A helical minibinder and the strand surface of GrpE

The target was protein GrpE, the nucleotide exchange factor of the chaperone DnaK, with the sequence: MTNDNSTPQEPGTAAAETTAAAATQTSPATPEAQLAEAQGRLAEMSDAYLRAKAEVENIRRRSDDEMSKARKFAVEAFAEAMLPVMDSMEAAIAMPDAKVEQVLEGVHATKRQLASALERNKVLEINPAAGTRFDPHQHQAISVVPAEQEANTVVMVLQKGYSIADRVLRPALVTVTAPK

The starting design was a minibinder of 93 residues, with the sequence: SERITRQLIRGIDQVVDQLRRLLRRHSGPAAALRVVHIGIRFLEKIKGNARAARHFKRVMRKILRALLRRHGRRPFLRAVLESALEDASPNSS

This is the structural model for those sequences.
Amino acid sequence: MTNDNSTPQEPGTAAAETTAAAATQTSPATPEAQLAEAQGRLAEMSDAYLRAKAEVENIRRRSDDEMSKARKFAVEAFAEAMLPVMDSMEAAIAMPDAKVEQVLEGVHATKRQLASALERNKVLEINPAAGTRFDPHQHQAISVVPAEQEANTVVMVLQKGYSIADRVLRPALVTVTAPK
Amino acid sequence: SERITRQLIRGIDQVVDQLRRLLRRHSGPAAALRVVHIGIRFLEKIKGNARAARHFKRVMRKILRALLRRHGRRPFLRAVLESALEDASPNSS
């Protein structure tokens, strides 16, 4: 059960050890001896505290390094996703004899590339359909206009909003019907 | 009716206020393009009401001329702003 009780059974050794330990433990007779023992315990605790403090500091430094690395990699991944979009824009600009229809085709294709890259990086548009209930977390009403639809609903989107993961980067700018 | 037209004009004034606020915060070409885009979208919605459309076109022409003064030395932005002014002219439909 206790650590001292778990080591029985060396003949003569256990009895002598027990007797000697009891005699030793009962004889700090002077205040000077008690002070020296207390000072020794303080030094041991101080050393343990300093080691623990150093360990906490090392863990904190590694955590900061790991967070900095993760932030750098996220920016690099997004930047790499943008490179094909830049290439498509440069290719479109490099066509001096293109007709308007061909230029518009290139713009639409480049926009689809950009939308796909944003989506792969969890950037999603906020573009509610007409009649969608107004949601102040995702929508910003800039004007109230009459329309044949339910109260407090979106009439049109004037500027799309965007979110990244669960977070709204900017709300959709909308017109809405009056509340009730 | 008269009531609906009045409501639309109030809505126009709210939109115009927001466009002016955007331009006070942002002076670059991207803000100018946003204003043009928002203006085109809103005009599409209200163009069925002749009085509201005339009112909005009048106010937008003032904004577009100011933007042209600021950005008119940039060839692409000048072309966009001049096209938007044509669309906001009283004779356009």

The site lay near the C-terminal end of the target and was built mostly from β-strands. One stretch ran from Gln140 to Pro146, with Ile142 and Pro146 in loops on either side of the strand residues Ser143, Val144 and Val145. A second stretch ran from Val155 to Gln159, and Arg170, Leu173 and Thr175 completed the surface. The site thus offered both nonpolar side chains for packing and polar groups for hydrogen bonding.

The starting binder met this surface with two helices. Helix 1 lay along target residues Ile142 to Pro146, while helix 2 covered the region from Met156 to Gln159 and reached Val145 and Thr175. Each candidate carried one substitution and was compared with its parent, the best design up to that point. All structures and binding changes described here were computed predictions, not experimental observations.

The first candidate changed arginine 34 to lysine in helix 2 of the binder. The arginine had rested against target Gln159, close to the like charge of target Arg170. Predicted binding was reduced, and the starting design remained the parent. The candidate could not be placed on the target with confidence, so no contacts could be assigned to the lysine. Because both residues are positively charged, the result suggested that the reach or the flat guanidinium group of arginine mattered more than charge alone.

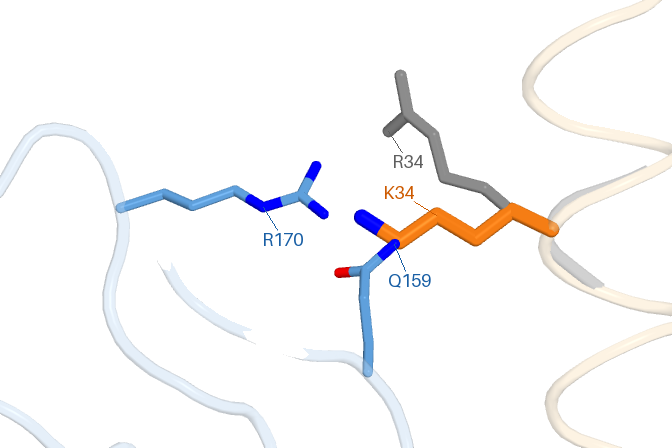
Arginine 34 to lysine is shown with the candidate laid onto the parent's pose, the old side chain in gray, the new one in orange, and target Gln159 and Arg170 in blue. The close-ups each come from a single predicted structure, whose polar contacts are dashed; the text counts only contacts that most of the models share.

Further along helix 2, arginine 41 was changed to histidine. In the parent, this arginine formed a hydrogen bond to the backbone of target Val157. Predicted affinity fell, and the substitution was set aside. Here too the modelled complex was too uncertain for its contacts to be read. Histidine is shorter than arginine and usually neutral, and it may have been unable to reach the same backbone group.

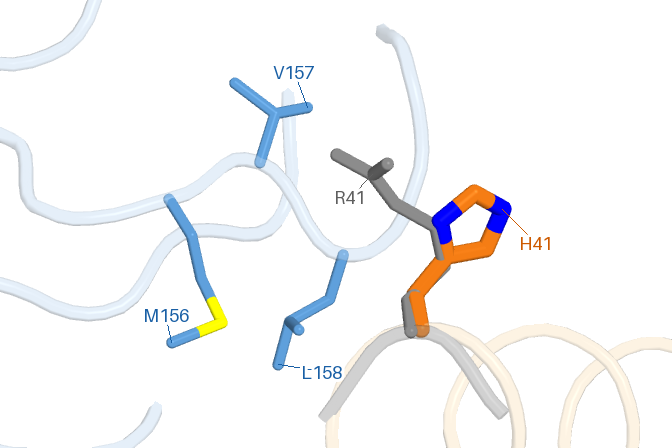
Arginine 41 to histidine is shown beside target Met156, Val157 and Leu158.

In helix 1, glutamine 18, which lay against target Ile142, was changed to phenylalanine. Predicted binding was greatly improved, and this candidate became the parent. The ring kept the contact with Ile142 and extended to target Leu158 and Leu173. Elsewhere, binder Leu8 gained contact with target Val145, and binder Arg34 formed a hydrogen bond to Gln159 and no longer sat close to Arg170, while binder Phe42 lost its packing against Leu158. The likely source of the gain was that a broad nonpolar ring covered this cluster of aliphatic side chains better than a polar amide could.

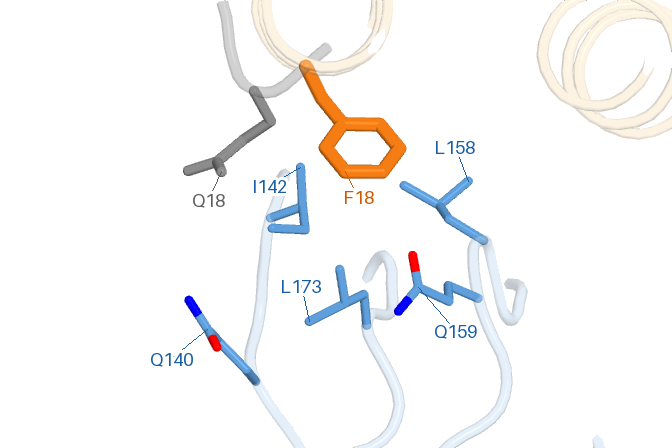
Glutamine 18 to phenylalanine is shown among target Gln140, Ile142, Leu158, Gln159 and Leu173.

One helical turn away, valine 15 was changed to serine. The valine had made only glancing contact with target Ser143 and Thr175. This candidate was predicted to bind much more weakly, so valine was retained. The new serine formed a hydrogen bond to Ser143, but the backbone hydrogen bond from binder Gly11 to that residue disappeared, as did the packing of binder Ile4 on target Pro146 and of binder Leu8 on target Val145. The hydroxyl may have competed for Ser143 and disturbed the seating of helix 1. An added hydrogen bond can be a poor trade when it displaces existing interactions.

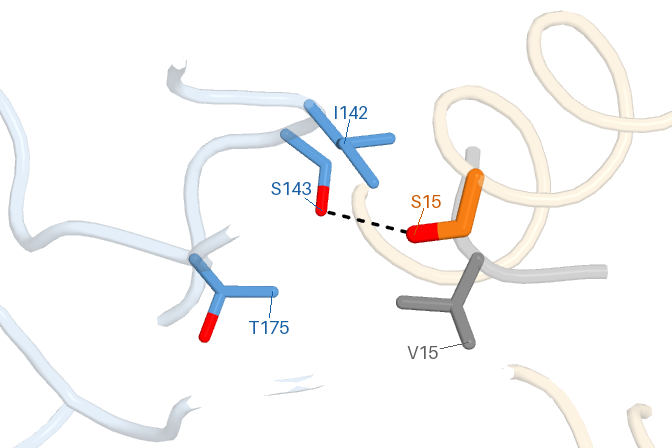
Valine 15 to serine is shown with target Ile142, Ser143 and Thr175.

The next candidate changed phenylalanine 18 to tyrosine, adding a hydroxyl to the ring that lay on target Ile142, Leu158 and Leu173. Predicted binding was essentially unchanged, and the parent kept its phenylalanine. Tyrosine packed against Ile142 and Leu173, while binder Phe42 gained contact with target Leu158 and Thr175 and gave up Met156. Binder Ile4 and Leu8 lost their contacts with Pro146 and Val145, respectively. The shared aromatic ring seemed to be the useful feature, with the hydroxyl accommodated at no clear net cost or benefit.

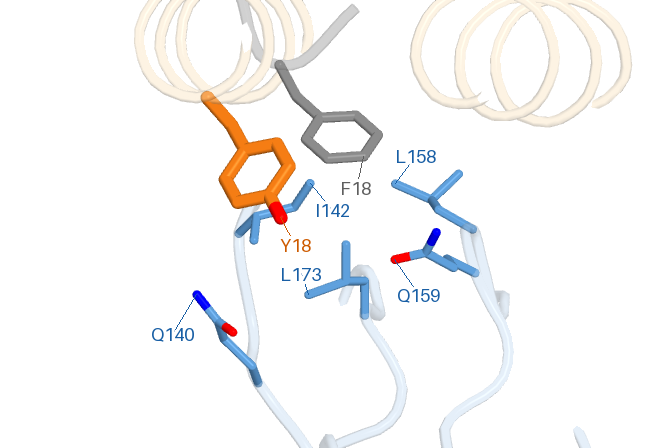
Phenylalanine 18 to tyrosine is shown among target Gln140, Ile142, Leu158, Gln159 and Leu173.

At the same position, a change of phenylalanine 18 to isoleucine replaced the ring over target Ile142, Leu158 and Leu173 with a branched aliphatic group. Predicted affinity fell sharply, and phenylalanine again stayed. No reliable arrangement of the complex emerged for this candidate. Taken with the results for glutamine and tyrosine, this suggested that nonpolar character alone was insufficient, and that the patch called for the span and flat face of an aromatic ring.

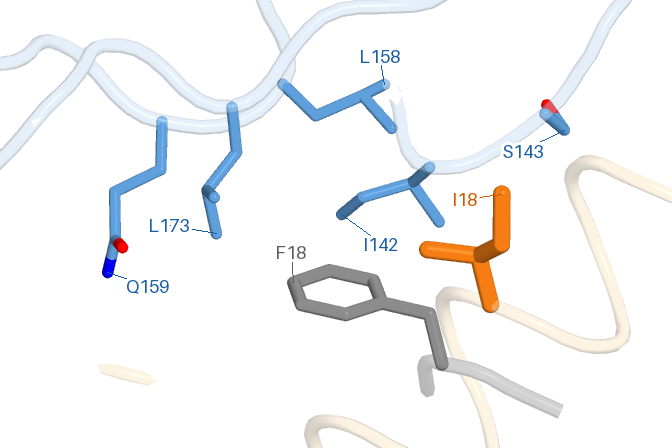
Phenylalanine 18 to isoleucine is shown with target Ile142, Ser143, Leu158, Gln159 and Leu173.

Glutamine 14 was then changed to alanine. From helix 1, the glutamine had packed against target Ser143 and made hydrogen bonds to that residue and to the backbone of Val144. The substitution was expected to reduce affinity substantially and was not carried forward. Alanine still touched Ser143, and binder Arg34 gained packing against target Gln159, but the hydrogen bonds from position 14 were gone. A methyl group cannot stand in for an amide as a polar partner, so the loss of this attachment to the strand was the probable cause.

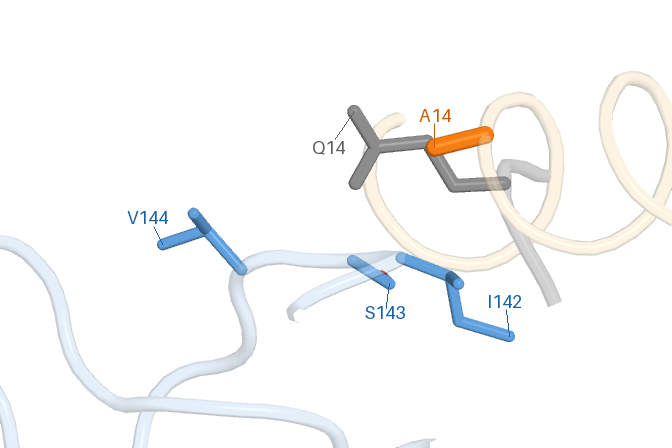
Glutamine 14 to alanine is shown beside target Ile142, Ser143 and Val144.

In helix 2, lysine 45 was changed to leucine. The lysine had only brushed target Ala130, Val155 and Met156. Predicted affinity rose, and the candidate, now carrying Phe18 and Leu45, became the parent. Leucine settled against target Val145, Val155, Met156 and Thr175. Its neighbours on the helix also adjusted: Arg41 gained packing on target Leu158, and Phe42 exchanged Met156 for Leu158 and Thr175. In helix 1, Ile4 lost its packing on target Pro146. A compact hydrocarbon side chain probably suited this largely nonpolar patch better than lysine, whose charged tip is costly to withdraw from water.

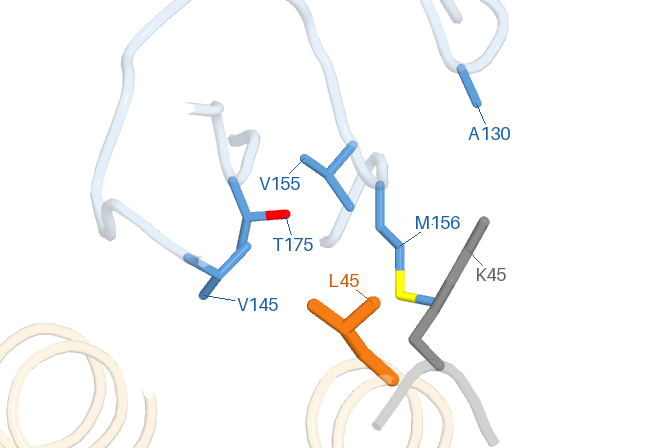
Lysine 45 to leucine is shown with target Ala130, Val145, Val155, Met156 and Thr175.

Another candidate changed glycine 11 to histidine, at the point where the backbone of helix 1 formed a hydrogen bond to target Ser143. Predicted binding was strongly reduced, and glycine was kept. The histidine packed against target Val144 and hydrogen bonded to its backbone, but the original bond to Ser143 was lost. Binder Gln14 also lost its hydrogen bonds to Ser143 and Val144, and binder Gln7 came away from target Pro146. The absence of a side chain had probably allowed the helix to approach the strand closely, and the contacts of the bulky ring did not appear to repay the disruption.

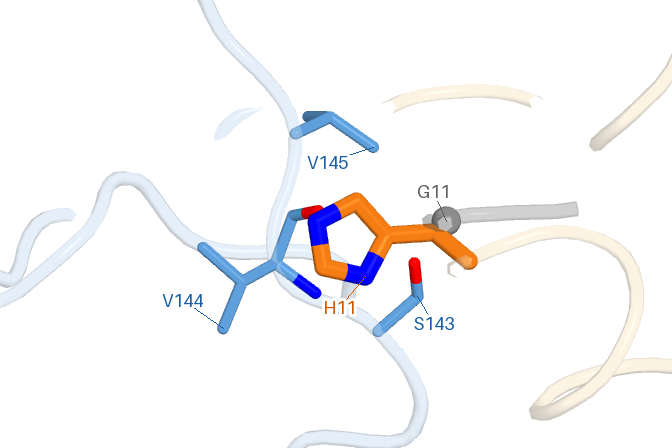
Glycine 11 to histidine is shown against target Ser143, Val144 and Val145.

Nearer the start of helix 1, leucine 8, which touched target Pro146, was changed to arginine. Predicted affinity stayed about level, and the parent was retained. Arginine also lay against Pro146, and binder Ile4 regained its contact there. The aliphatic stem of arginine could presumably supply the same modest packing while its charge remained in water.

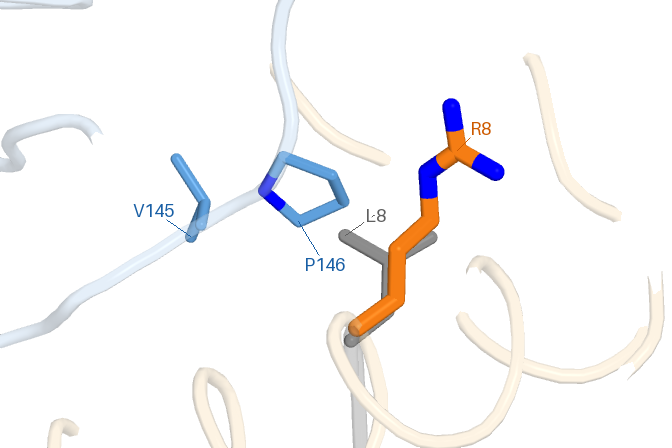
Leucine 8 to arginine is shown beside target Val145 and Pro146.

Isoleucine 12 was next changed to alanine. This residue of helix 1 had made no persistent contact with the target. The candidate was predicted to bind more tightly and became the parent, adding Ala12 to Phe18 and Leu45. The alanine only grazed target Ser143, and binder Gln14 lost its hydrogen bond to that residue, so the contacts did not explain the improvement. Alanine favors helix formation more than β-branched isoleucine does, and an effect on the binder's own structure was one possibility.

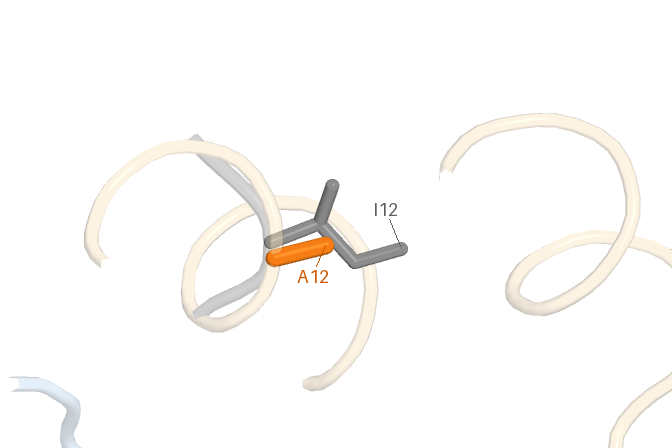
Isoleucine 12 to alanine is shown with no target residue near enough to be drawn.

In this parent, leucine 8 lay against target Val145 and Pro146, and the following candidate changed it to alanine. There was little change in predicted binding, and leucine stayed. Alanine kept the contact with Pro146 but not with Val145, while binder Ile4 gained packing on Pro146. Since both a long charged residue and a small nonpolar one had been tolerated, the particular shape of leucine seemed to contribute little here.

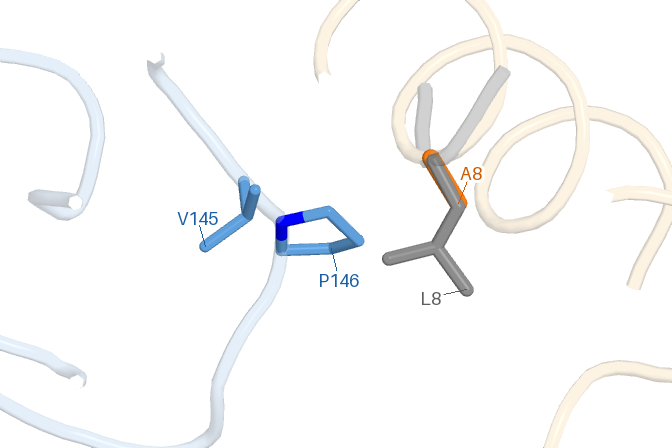
Leucine 8 to alanine is shown beside target Val145 and Pro146.

A change of isoleucine 4 to aspartate placed a negative charge near the start of helix 1, where the isoleucine had lightly touched target Pro146. Predicted affinity was about the same, and the substitution was not adopted. The aspartate packed against Pro146. This position lay at the rim of the interface, where a charged group could probably remain hydrated.

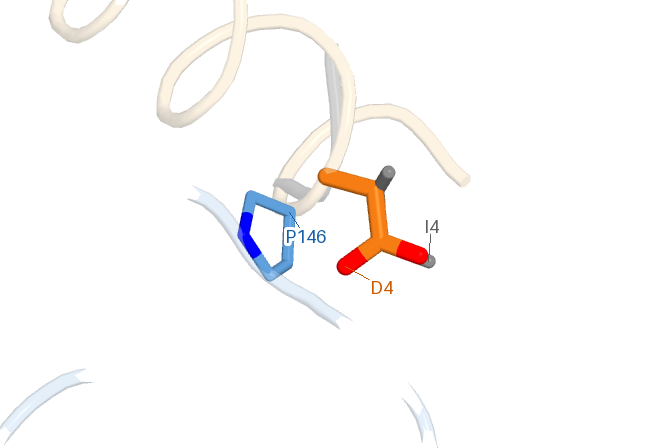
Isoleucine 4 to aspartate is shown next to target Pro146.

Glutamine 7, another helix 1 residue resting on target Pro146, was changed to arginine. The candidate was predicted to bind about as tightly as the parent, which was kept. Arginine preserved the proline contact and gained no new partner. Both side chains have methylene groups that can lie against a proline ring, which may have made them interchangeable.

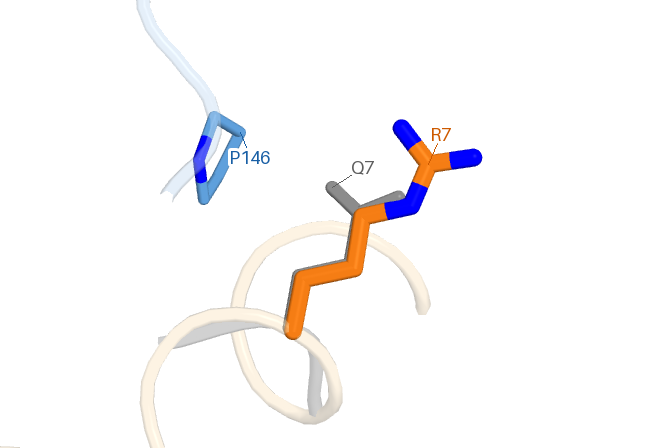
Glutamine 7 to arginine is shown next to target Pro146.

Valine 15 was then changed to alanine. In the parent, the valine made slight contact with target Ile142, Ser143 and Leu158. Predicted binding was effectively unchanged, and valine remained. Alanine still skimmed Ile142 and Ser143, while binder Leu45 lost its contact with target Val155. The tolerance of alanine suggested that the earlier penalty for serine arose from its hydroxyl more than from its small size, although the two substitutions were made in different parents.

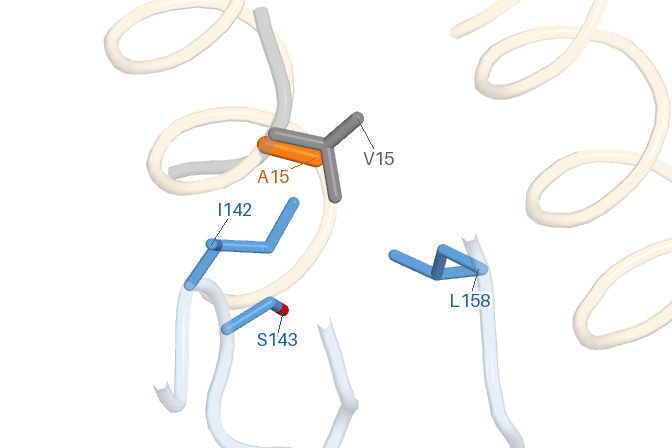
Valine 15 to alanine is shown with target Ile142, Ser143 and Leu158.

The best design of the series combined glutamine 18 to phenylalanine, lysine 45 to leucine and isoleucine 12 to alanine. It was predicted to bind far more tightly than the starting design, and its interface was modelled with confidence. Its sequence was: SERITRQLIRGADQVVDFLRRLLRRHSGPAAALRVVHIGIRFLELIKGNARAARHFKRVMRKILRALLRRHGRRPFLRAVLESALEDASPNSS

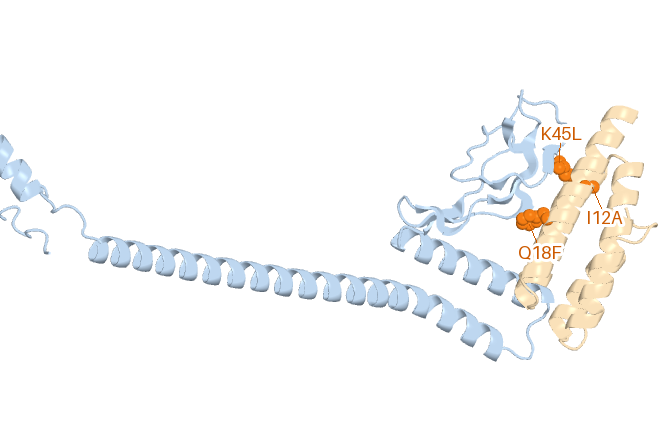
The whole final complex is shown with the target in pale blue, the binder in pale orange, and the side chains that differ from the starting design as orange spheres.

Overall, the predictions favored a binder that covered the nonpolar patches of GrpE while keeping hydrogen bonds to its strands. At binder position 18 they favored an aromatic ring, phenylalanine or tyrosine, over target Ile142 and Leu173. At position 45 they favored leucine over lysine for the patch formed by target Val145, Val155, Met156 and Thr175. Binder Ile38 and Phe42 added packing around target Leu158, though neither was varied. The preferred polar attachments were binder Gln14 to the backbone of Val144, binder Arg41 to the backbone of Val157, and binder Arg34 to Gln159, with glycine at position 11 bringing the backbone of helix 1 up to Ser143.

Around this core, the predictions favored alanine over isoleucine at binder position 12, for reasons that remained unclear, and a small nonpolar residue, valine or alanine, at position 15. Positions 4, 7 and 8, near target Pro146, accepted charged replacements with little predicted effect. The changes to avoid, by these predictions, were a bulky side chain at position 11, removal of the amide at 14, a serine hydroxyl at 15, loss of the ring at 18, and shorter substitutes for the arginines at 34 and 41.